Engineer: An arginine on a target loop stands out at this site, beside helices bearing leucine, isoleucine and valine. The target is inosine-5'-monophosphate dehydrogenase from Rhodobacterales, possibly just one domain, and the binder is a 77-residue minibinder.

Target: MTIKRLLKDLDLRVRTIKPTALISEAIIQLARDDTSALVVTDDNHLVLGILSSSDIVKYLNQNGGPLEQLLVSNLMTHDVISCDATENVERIEQLMIEHQVRHIPVTRDGKLSAVVNTLDVVRFRMQSAEAEAGQLRNYVSGVA

Starting binder: PPPGPAGRAEARRERVERLRRRLRRRAEAAFRRLGAADDPGLRLLRLAYLVLIARVDEETLRELEPVIERLEAAARR

Co-folded model of the target and the binder:
């Protein structure tokens, strides 16, 4: 099963932000219902980092504030672990475990295509197992 | 008999939502004591707390509890 299939089946979308954006702008973007992380990119869709709501909470835990002059680049994770869309889903799982990360940017032809989180992988695995079980059931019942 | 997976998931969502409402109320009260209405920096900080409380997952939400405790302590003096 390829990551390309996962992205298509789950209809994942990319949420991006510039490194020069204010953290206040990032907070508004992270407030969207389906957004737990933002990929930090330049104008050429090069992945520069990842910013999550956890990164902002960590800052508040350590400093209490202020926020008004903080940039995305000040809080983002710089050592981004990414994966190509042609690889299999097991590769994302391995990377998440090995590097203890919950979000993996996925690239296609070197450019950002999506972000996959731990829950996305779980949902994809569950949907795939349900589909396989249904196919097996039809096979056993002799349904043409 | 214990509830099934769907019932446990719903109960967990309800507990998380109660936690969000409690933390929001505590944060709002603390920012009022700090005079956030009159300070642009505190208004931005208040907005950040409210957005995070509303949107973060349960694990991150629980990481916010001690942060809010410190905010409350700062609001008392």
């Amino acid at each position: 099963m390829t990551i390309k299939r996962l992205l298509k089946d789950l209809d994942l979308r990319v949420r991006t932000i510039k490194p020069t954006a204010l953290i206040s702008e990032a907070i508004i973007q992270l407030a969207r219902d389906d957004t737990s992380a933002l990929v930090v990119t330049d104008d050429n869709h090069l992945v520069l980092g990842i910013l999550s709501s956890s990164d902002i909470v960590k800052y508040l835990n350590q400093n209490g504030g202020p926020l008004e002059q903080l940039l995305v680049s000040n809080l983002m994770t710089h050592d981004v672990i990414s994966c190509d869309a042609t690889e299999n889903v097991e590769r994302i799982e391995q990377l998440m475990i090995e590097h203890q990360v919950r979000h993996i940017p996925v690239t296609r032809d070197g450019k950002l295509s999506a972000v996959v989180n731990t829950l996305d992988v779980v949902r994809f695995r569950m949907q795939s197992a349900e589909a396989e079980a249904g196919q097996l059931r039809n096979y056993v019942s002799g349904v043409a | 008999p214990p509830p099934g997976p769907a019932g446990r998931a719903e109960a967990r969502r309800e507990r998380v939502e109660r936690l969000r409402r409690r933390l929001r109320r505590r944060a709002e009260a603390a920012f009022r004591r700090l005079g956030a209405a009159d300070d642009p920096g505190l208004r931005l900080l208040r907005l950040a707390y409210l957005v995070l409380i509303a949107r973060v997952d349960e694990e991150t939400l629980r990481e916010l509890e001690p942060v809010i405790e410190r905010l409350e302590a700062a609001a008392r003096r």

Analyst: All structures and outcomes here are computed predictions, and none is a measurement. The binder meets the target through its second and third helices and the loop between them. Each variant is compared with the baseline, the best design so far.

Engineer: Take E63Y. The binder's Glu63, on helix 3, only grazes the target's Ser54 and Val57.

Analyst: Predicted binding is essentially unchanged, so the starting design remains the baseline. The tyrosine rests against the target's Val57 and Asn61 and hydrogen-bonds to Asn61, but these contacts bring no clear gain.

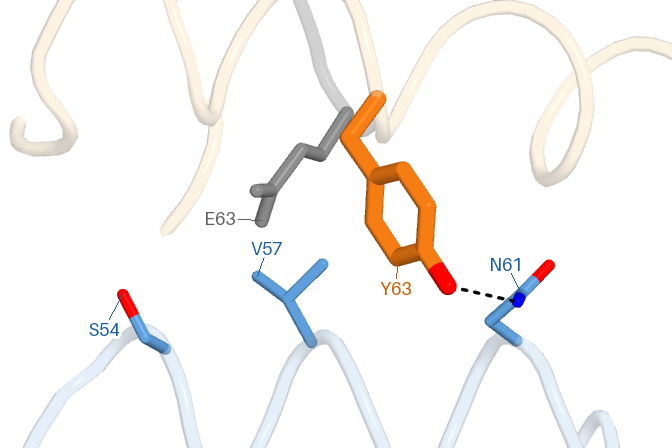
E63Y beside target Ser54, Val57 and Asn61, with the old side chain gray, the new one orange and target residues blue. Only one of the repeated predictions is pictured each time, with dashes for its possible hydrogen bonds; the discussion ignores those that don't recur across predictions.

Engineer: What about T60F? Our Thr60 hydrogen-bonds to the target's Ser54 and sits against Ser54 and Val57.

Analyst: Predicted binding stays about level, and the baseline stands. Phenylalanine touches Ser54 but loses the hydrogen bond and Val57, which suggests that neither is essential here.

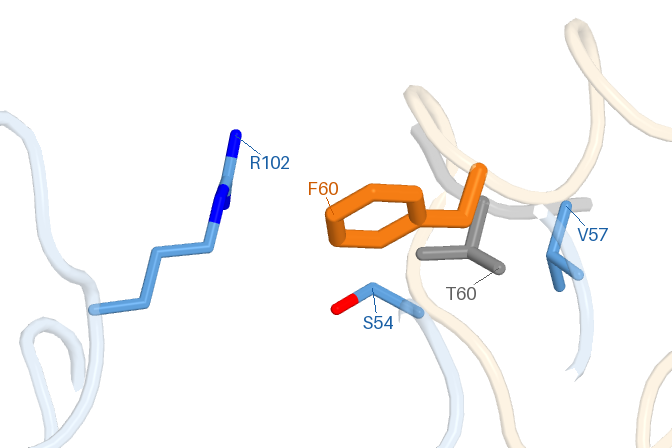
T60F with target Ser54, Val57 and Arg102.

Engineer: On helix 2, Leu45 leans on the target's Leu67. What does L45T do?

Analyst: It is predicted to destabilize the complex. Threonine only skims the target's Gly64, Pro66 and Leu67. Being shorter and more polar, it probably cannot replace a leucine-to-leucine contact.

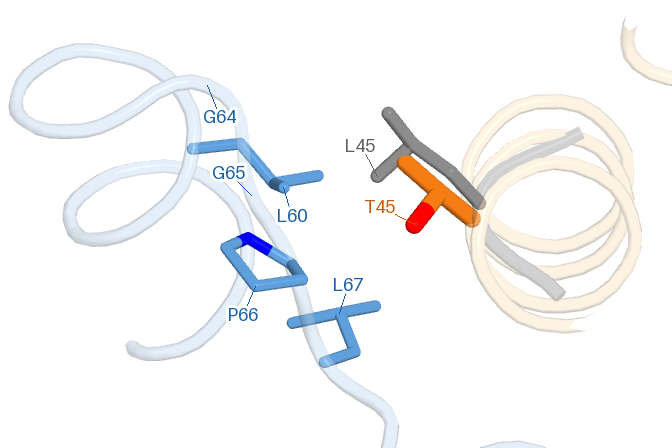
L45T with target Leu60, Gly64, Gly65, Pro66 and Leu67.

Engineer: And A48L? Our Ala48 makes only faint contact with the target's Ile27 and Leu67.

Analyst: Predicted binding is much weaker, and no reliable bound arrangement emerges. The helix probably lies too close to the target there to accommodate leucine. A faint contact need not mean spare room.

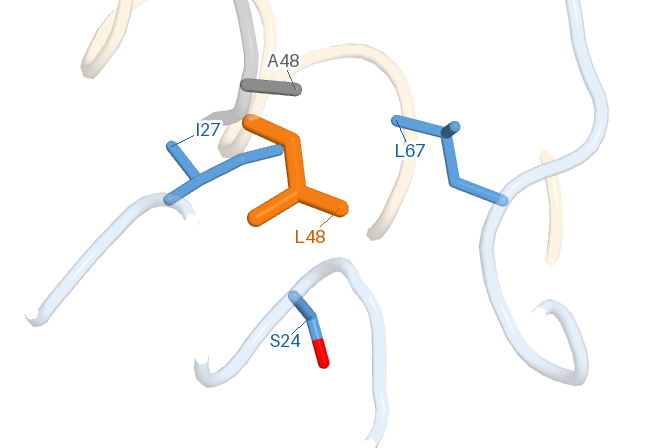
A48L with target Ser24, Ile27 and Leu67.

Engineer: L44A changes a binder leucine that touches the target's Ser24, Leu67 and Glu68.

Analyst: Predicted binding is weaker. Alanine holds no consistent contact, and the binder's Arg55 loses its hydrogen bond to the backbone of target Ala31. Leucine's reach probably helps seat this end of the helix.

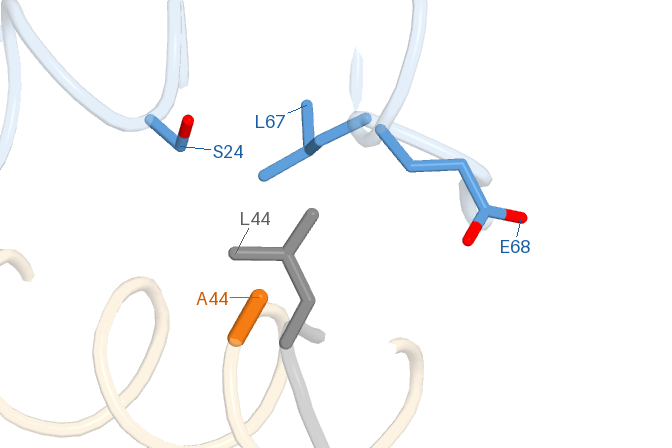
L44A with target Ser24, Leu67 and Glu68.

Engineer: Now E63Y+V67A. Glu63 brushes the target's Ser54 and Val57, while our Val67 lies against its Leu60 and Asn61.

Analyst: The pair is predicted to stabilize the complex and becomes the baseline. Tyr63 contacts Val57 and Asn61, with a backbone hydrogen bond to Asn61, while Ala67 hardly reaches Leu60 and Asn61. The binder's Arg55 and Arg70 lose hydrogen bonds to the Ala31 backbone and to Asn61, respectively. Since E63Y alone is neutral, V67A appears to make the difference, at least alongside tyrosine. Perhaps a smaller residue lets helix 3 settle better.

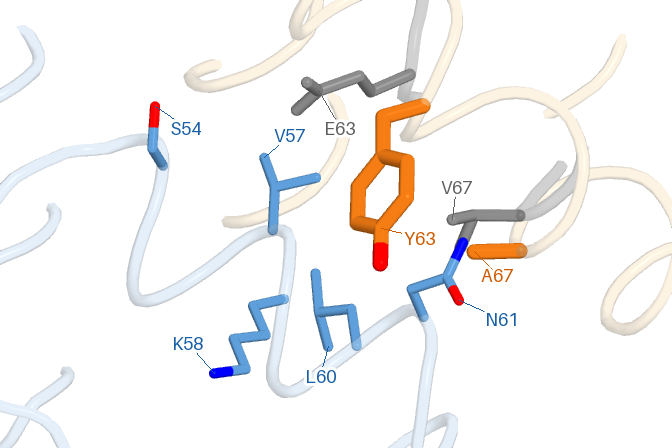
E63Y+V67A with target Ser54, Val57, Lys58, Leu60 and Asn61.

Engineer: From there, how does L45P+Y63F fare? Leu45 touches the target's Leu67, and Tyr63 has those Val57 and Asn61 contacts.

Analyst: It is predicted to destabilize the complex severely. The binder shifts, with Pro45 meeting the target's Glu68 and Phe63 keeping only Asn61. Our Leu44 leaves target Leu67 and Glu68 for Ile28, and our Leu47 moves from Ile27 to Ile28. Proline disrupts helical hydrogen bonding, so it is the likelier cause, though the mutations are not separated.

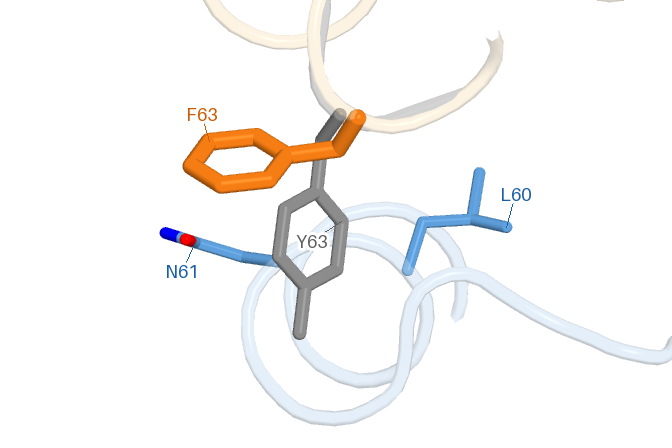
Y63F with target Leu60 and Asn61, the old binder overlaid on the new pose.

Engineer: The binder's Tyr49 rests on the target's Leu60. What happens with Y49D?

Analyst: Predicted binding is far weaker, with no dependable placement for the binder. Aspartate removes a broad aromatic surface and would put a charge beside a hydrophobic residue, probably a costly combination.

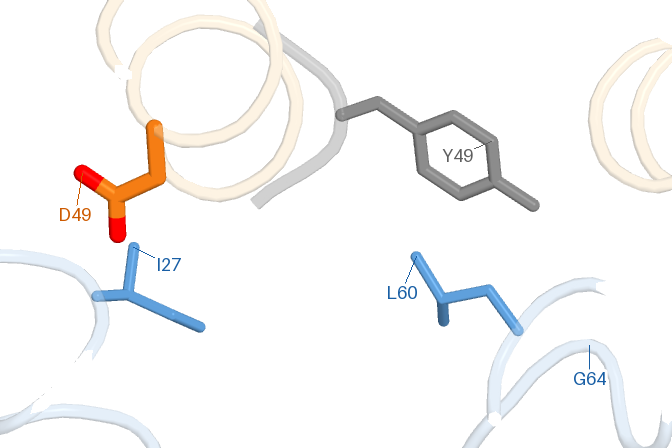
Y49D overlaid on the earlier design's pose, with target Ile27, Leu60 and Gly64.

Engineer: Consider L52A+D57A. Our Leu52 nestles against the target's Ser53, Ile56 and Val57, and our loop residue Asp57 forms a salt bridge with its Arg102.

Analyst: Together they are predicted to destabilize the complex greatly, leaving no convincing pose. Alanine may be too small to cover that hydrophobic patch, but the salt-bridging group goes too, so neither mutation can be blamed alone.

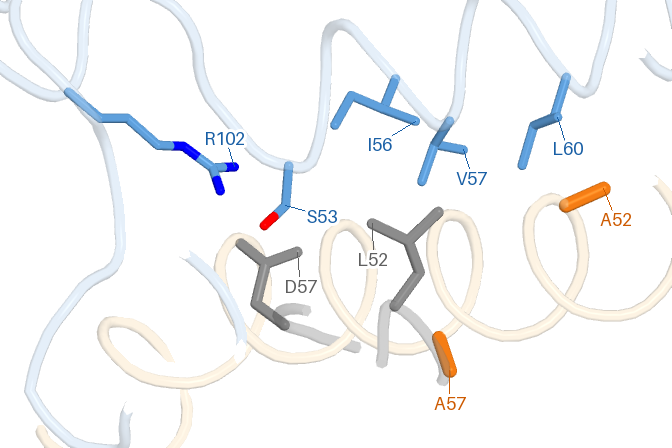
L52A+D57A overlaid on the earlier design's pose, with target Ser53, Ile56, Val57, Leu60 and Arg102.

Engineer: And L52D+R55K? Leu52 covers that same patch. Our Arg55 touches the target's Asp33 and hydrogen-bonds to the backbone of Leu30, Arg32, Asp33 and Thr35.

Analyst: Predicted binding is much weaker, and the binder's position becomes uncertain. Burying aspartate against Ile56 and Val57 would be unfavorable, and lysine cannot spread hydrogen bonds as widely as arginine. Either or both could be responsible.

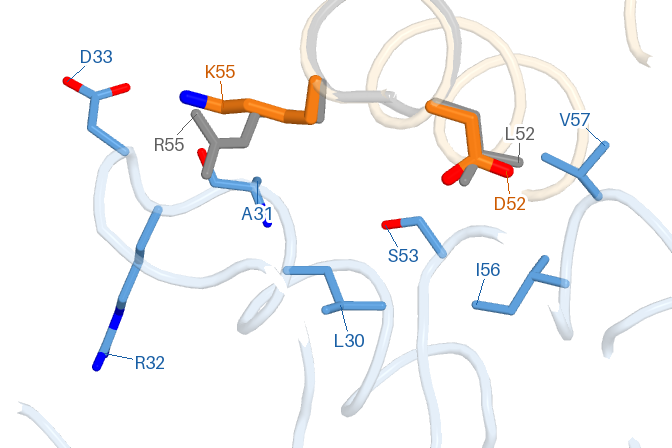
L52D+R55K overlaid on the earlier design's pose, with target Leu30, Ala31, Arg32, Asp33, Ser53, Ile56 and Val57.

Engineer: V51T keeps the shape of our Val51, which contacts the target's Ile27 and Ala31.

Analyst: Predicted binding weakens. Threonine retains Ala31 but loses Ile27, even as our Arg55 regains its bond to the Ala31 backbone. Swapping a methyl for a hydroxyl probably suits this nonpolar surface poorly.

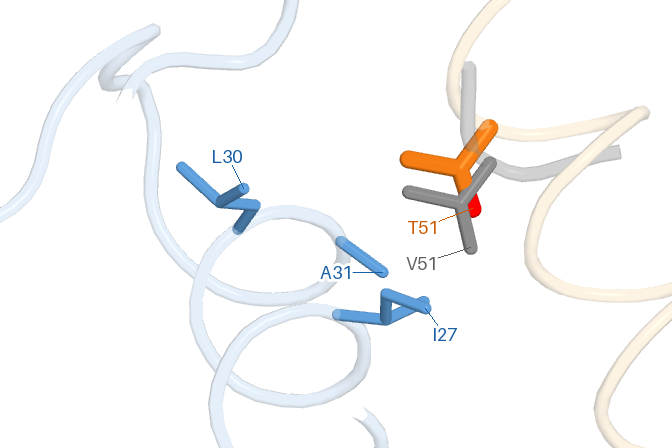
V51T with target Ile27, Leu30 and Ala31.

Engineer: What about R55E, at the arginine that bonds to the target's backbone from Leu30 to Thr35?

Analyst: That is predicted to destabilize the complex. Glutamate touches the target's Ala31 and sits near the like-charged Asp34, while our Leu47 and Ala48 lose contact with Ile27. It cannot donate hydrogen bonds to backbone carbonyls, and repulsion probably adds to the loss.

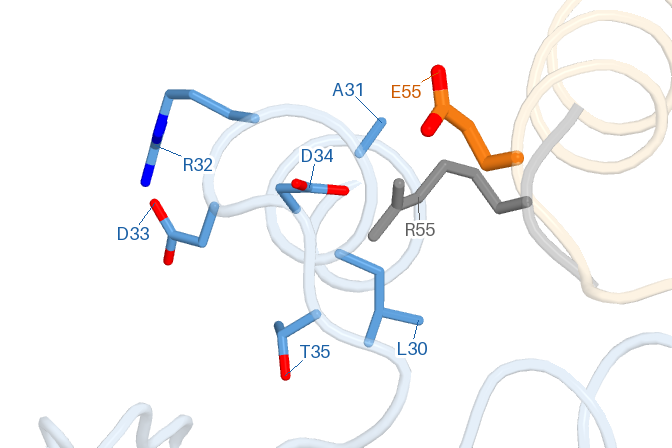
R55E with target Leu30, Ala31, Arg32, Asp33, Asp34 and Thr35.

Engineer: T60S trims our Thr60, which bonds to the target's Ser54 and touches both Ser54 and Val57.

Analyst: Predicted binding hardly moves, so the baseline keeps threonine. Serine holds only Val57. Our Leu64 picks up target Leu60, and our Arg55 trades the Asp33 backbone for that of Ala31. With phenylalanine also tolerated, this position seems permissive.

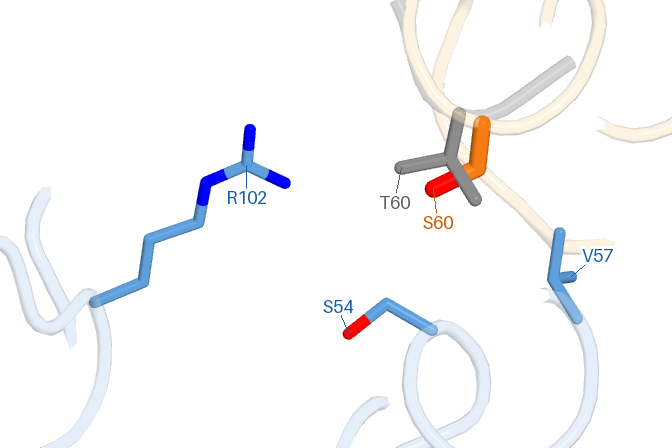
T60S with target Ser54, Val57 and Arg102.

Engineer: Then L52V, at the leucine facing the target's Ser53, Ile56 and Val57?

Analyst: Predicted binding is stronger, and this becomes the baseline. Valine keeps the same partners. Our Val51 gains target Leu30, our Leu64 gains target Leu60, and Tyr63 adds a hydrogen bond to Asn61. A slightly smaller hydrophobic side chain may cover the patch while letting its neighbors approach.

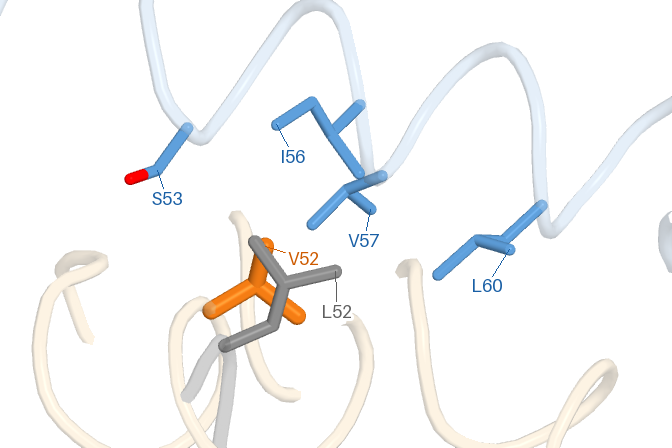
L52V with target Ser53, Ile56, Val57 and Leu60.

Engineer: How about D57E+Y63I? Our Asp57 pairs with the target's Arg102, and Tyr63 touches and hydrogen-bonds to its Asn61.

Analyst: Predicted binding is about the same, and neither mutation is carried forward. Glutamate preserves the salt bridge, while isoleucine contacts Val57 and Asn61 without hydrogen bonds. Those bonds may be dispensable, unless the two mutations offset each other.

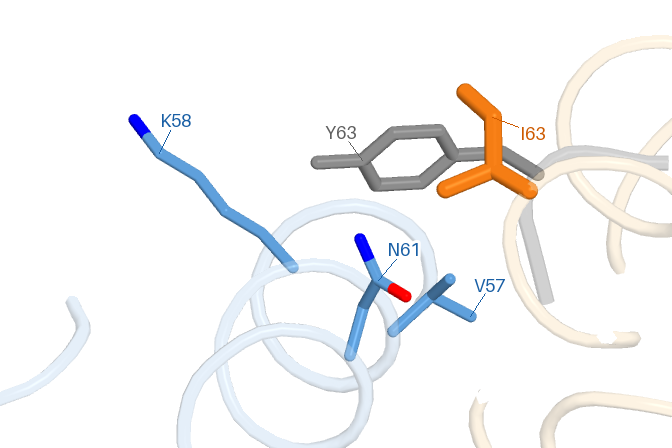
Y63I with target Val57, Lys58 and Asn61.

Engineer: Our Ala48 now sits against the target's Ile27. What does A48I give?

Analyst: Far weaker predicted binding. Isoleucine touches both Ile27 and Leu67, so contacts alone do not explain the drop. As with leucine, the extra bulk probably keeps the helix from seating well.

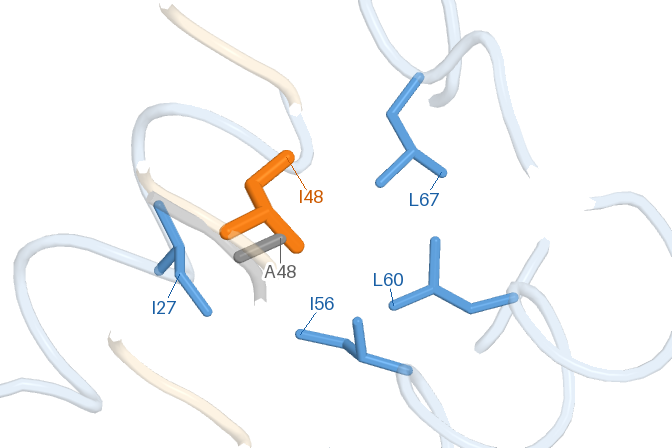
A48I with target Ile27, Ile56, Leu60 and Leu67.

Engineer: D57N takes the charge off our Asp57, the salt-bridge partner of the target's Arg102.

Analyst: It is predicted to stabilize the complex and becomes the baseline. Asparagine only grazes Arg102. Our Arg55 gains contact with target Ser53 as our Val56 loses it, and Tyr63 gives up its Asn61 hydrogen bonds while gaining target Val57 and Lys58. The contacts offer no clear explanation, but the salt bridge appears unnecessary. Exposed charge pairs often repay little of the cost of shedding water.

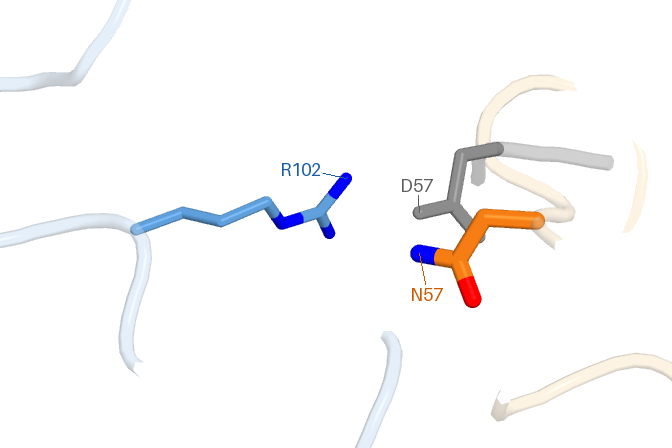
D57N with target Arg102.

Engineer: And L44V? Our Leu44 still spans the target's Ser24, Leu67 and Glu68.

Analyst: Predicted binding is weaker, so leucine stays. Valine touches only Ser24. Like alanine, it seems too short to reach Leu67 and Glu68.

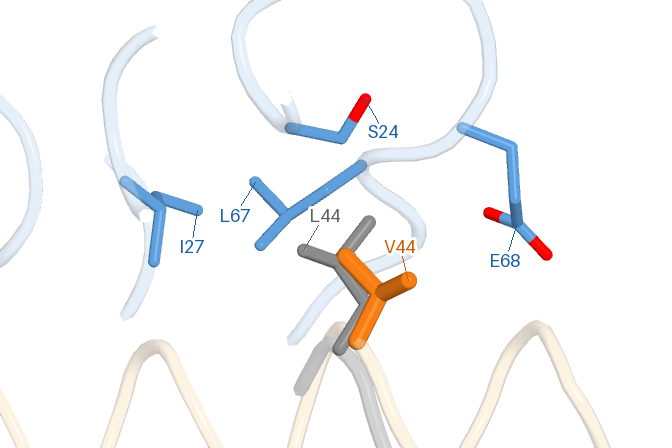
L44V with target Ser24, Ile27, Leu67 and Glu68.

Engineer: Which design comes out best overall?

Analyst: The one carrying L52V+D57N+E63Y+V67A. Its predicted binding is far stronger than the starting design's, and its interface is modelled with confidence.

Final binder: PPPGPAGRAEARRERVERLRRRLRRRAEAAFRRLGAADDPGLRLLRLAYLVVIARVNEETLRYLEPAIERLEAAARR

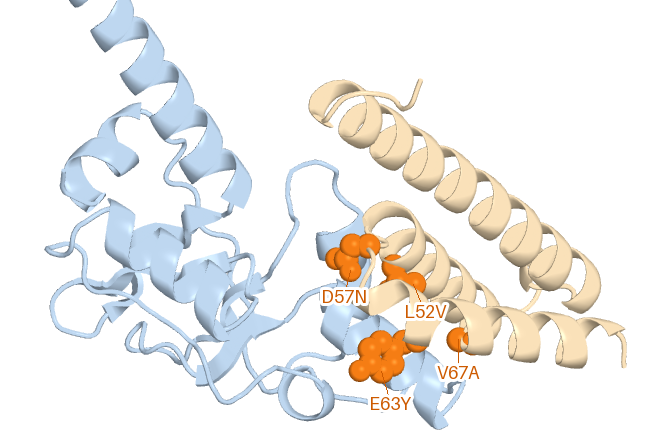
The whole final complex, with the target pale blue, the binder pale orange and side chains that differ from the start as orange spheres.

Engineer: What does this target want from a binder?

Analyst: The predictions favor a closely fitted, hydrophobic face on helix 2. Binder Leu44 and Leu45 supply the reach to target Leu67, and Tyr49 covers target Leu60. Position 48 does best as a small alanine against Ile27. Position 51 favors nonpolar valine by Leu30 and Ala31, and position 52 prefers valine to leucine against Ser53, Ile56 and Val57. The main polar anchor appears to be binder Arg55, donating hydrogen bonds to the target backbone at Leu30, Arg32 and Thr35.

Helix 3 looks more forgiving. Positions 60 and 63 accept varied side chains, and alanine is favored at 67 alongside Tyr63. Binder Leu64 rests on target Val57 and Arg70 bonds to the backbone of Leu60 and Asn61, though neither is varied. In the loop, neutral Asn57 is preferred to an aspartate paired with Arg102.

The predictions argue against bulk at 48, shorter side chains at 44, threonine at 45 or 51, and negative charge at 49 or 55. Proline at 45 and alanine or aspartate at 52 also look risky, though each appears only alongside another mutation.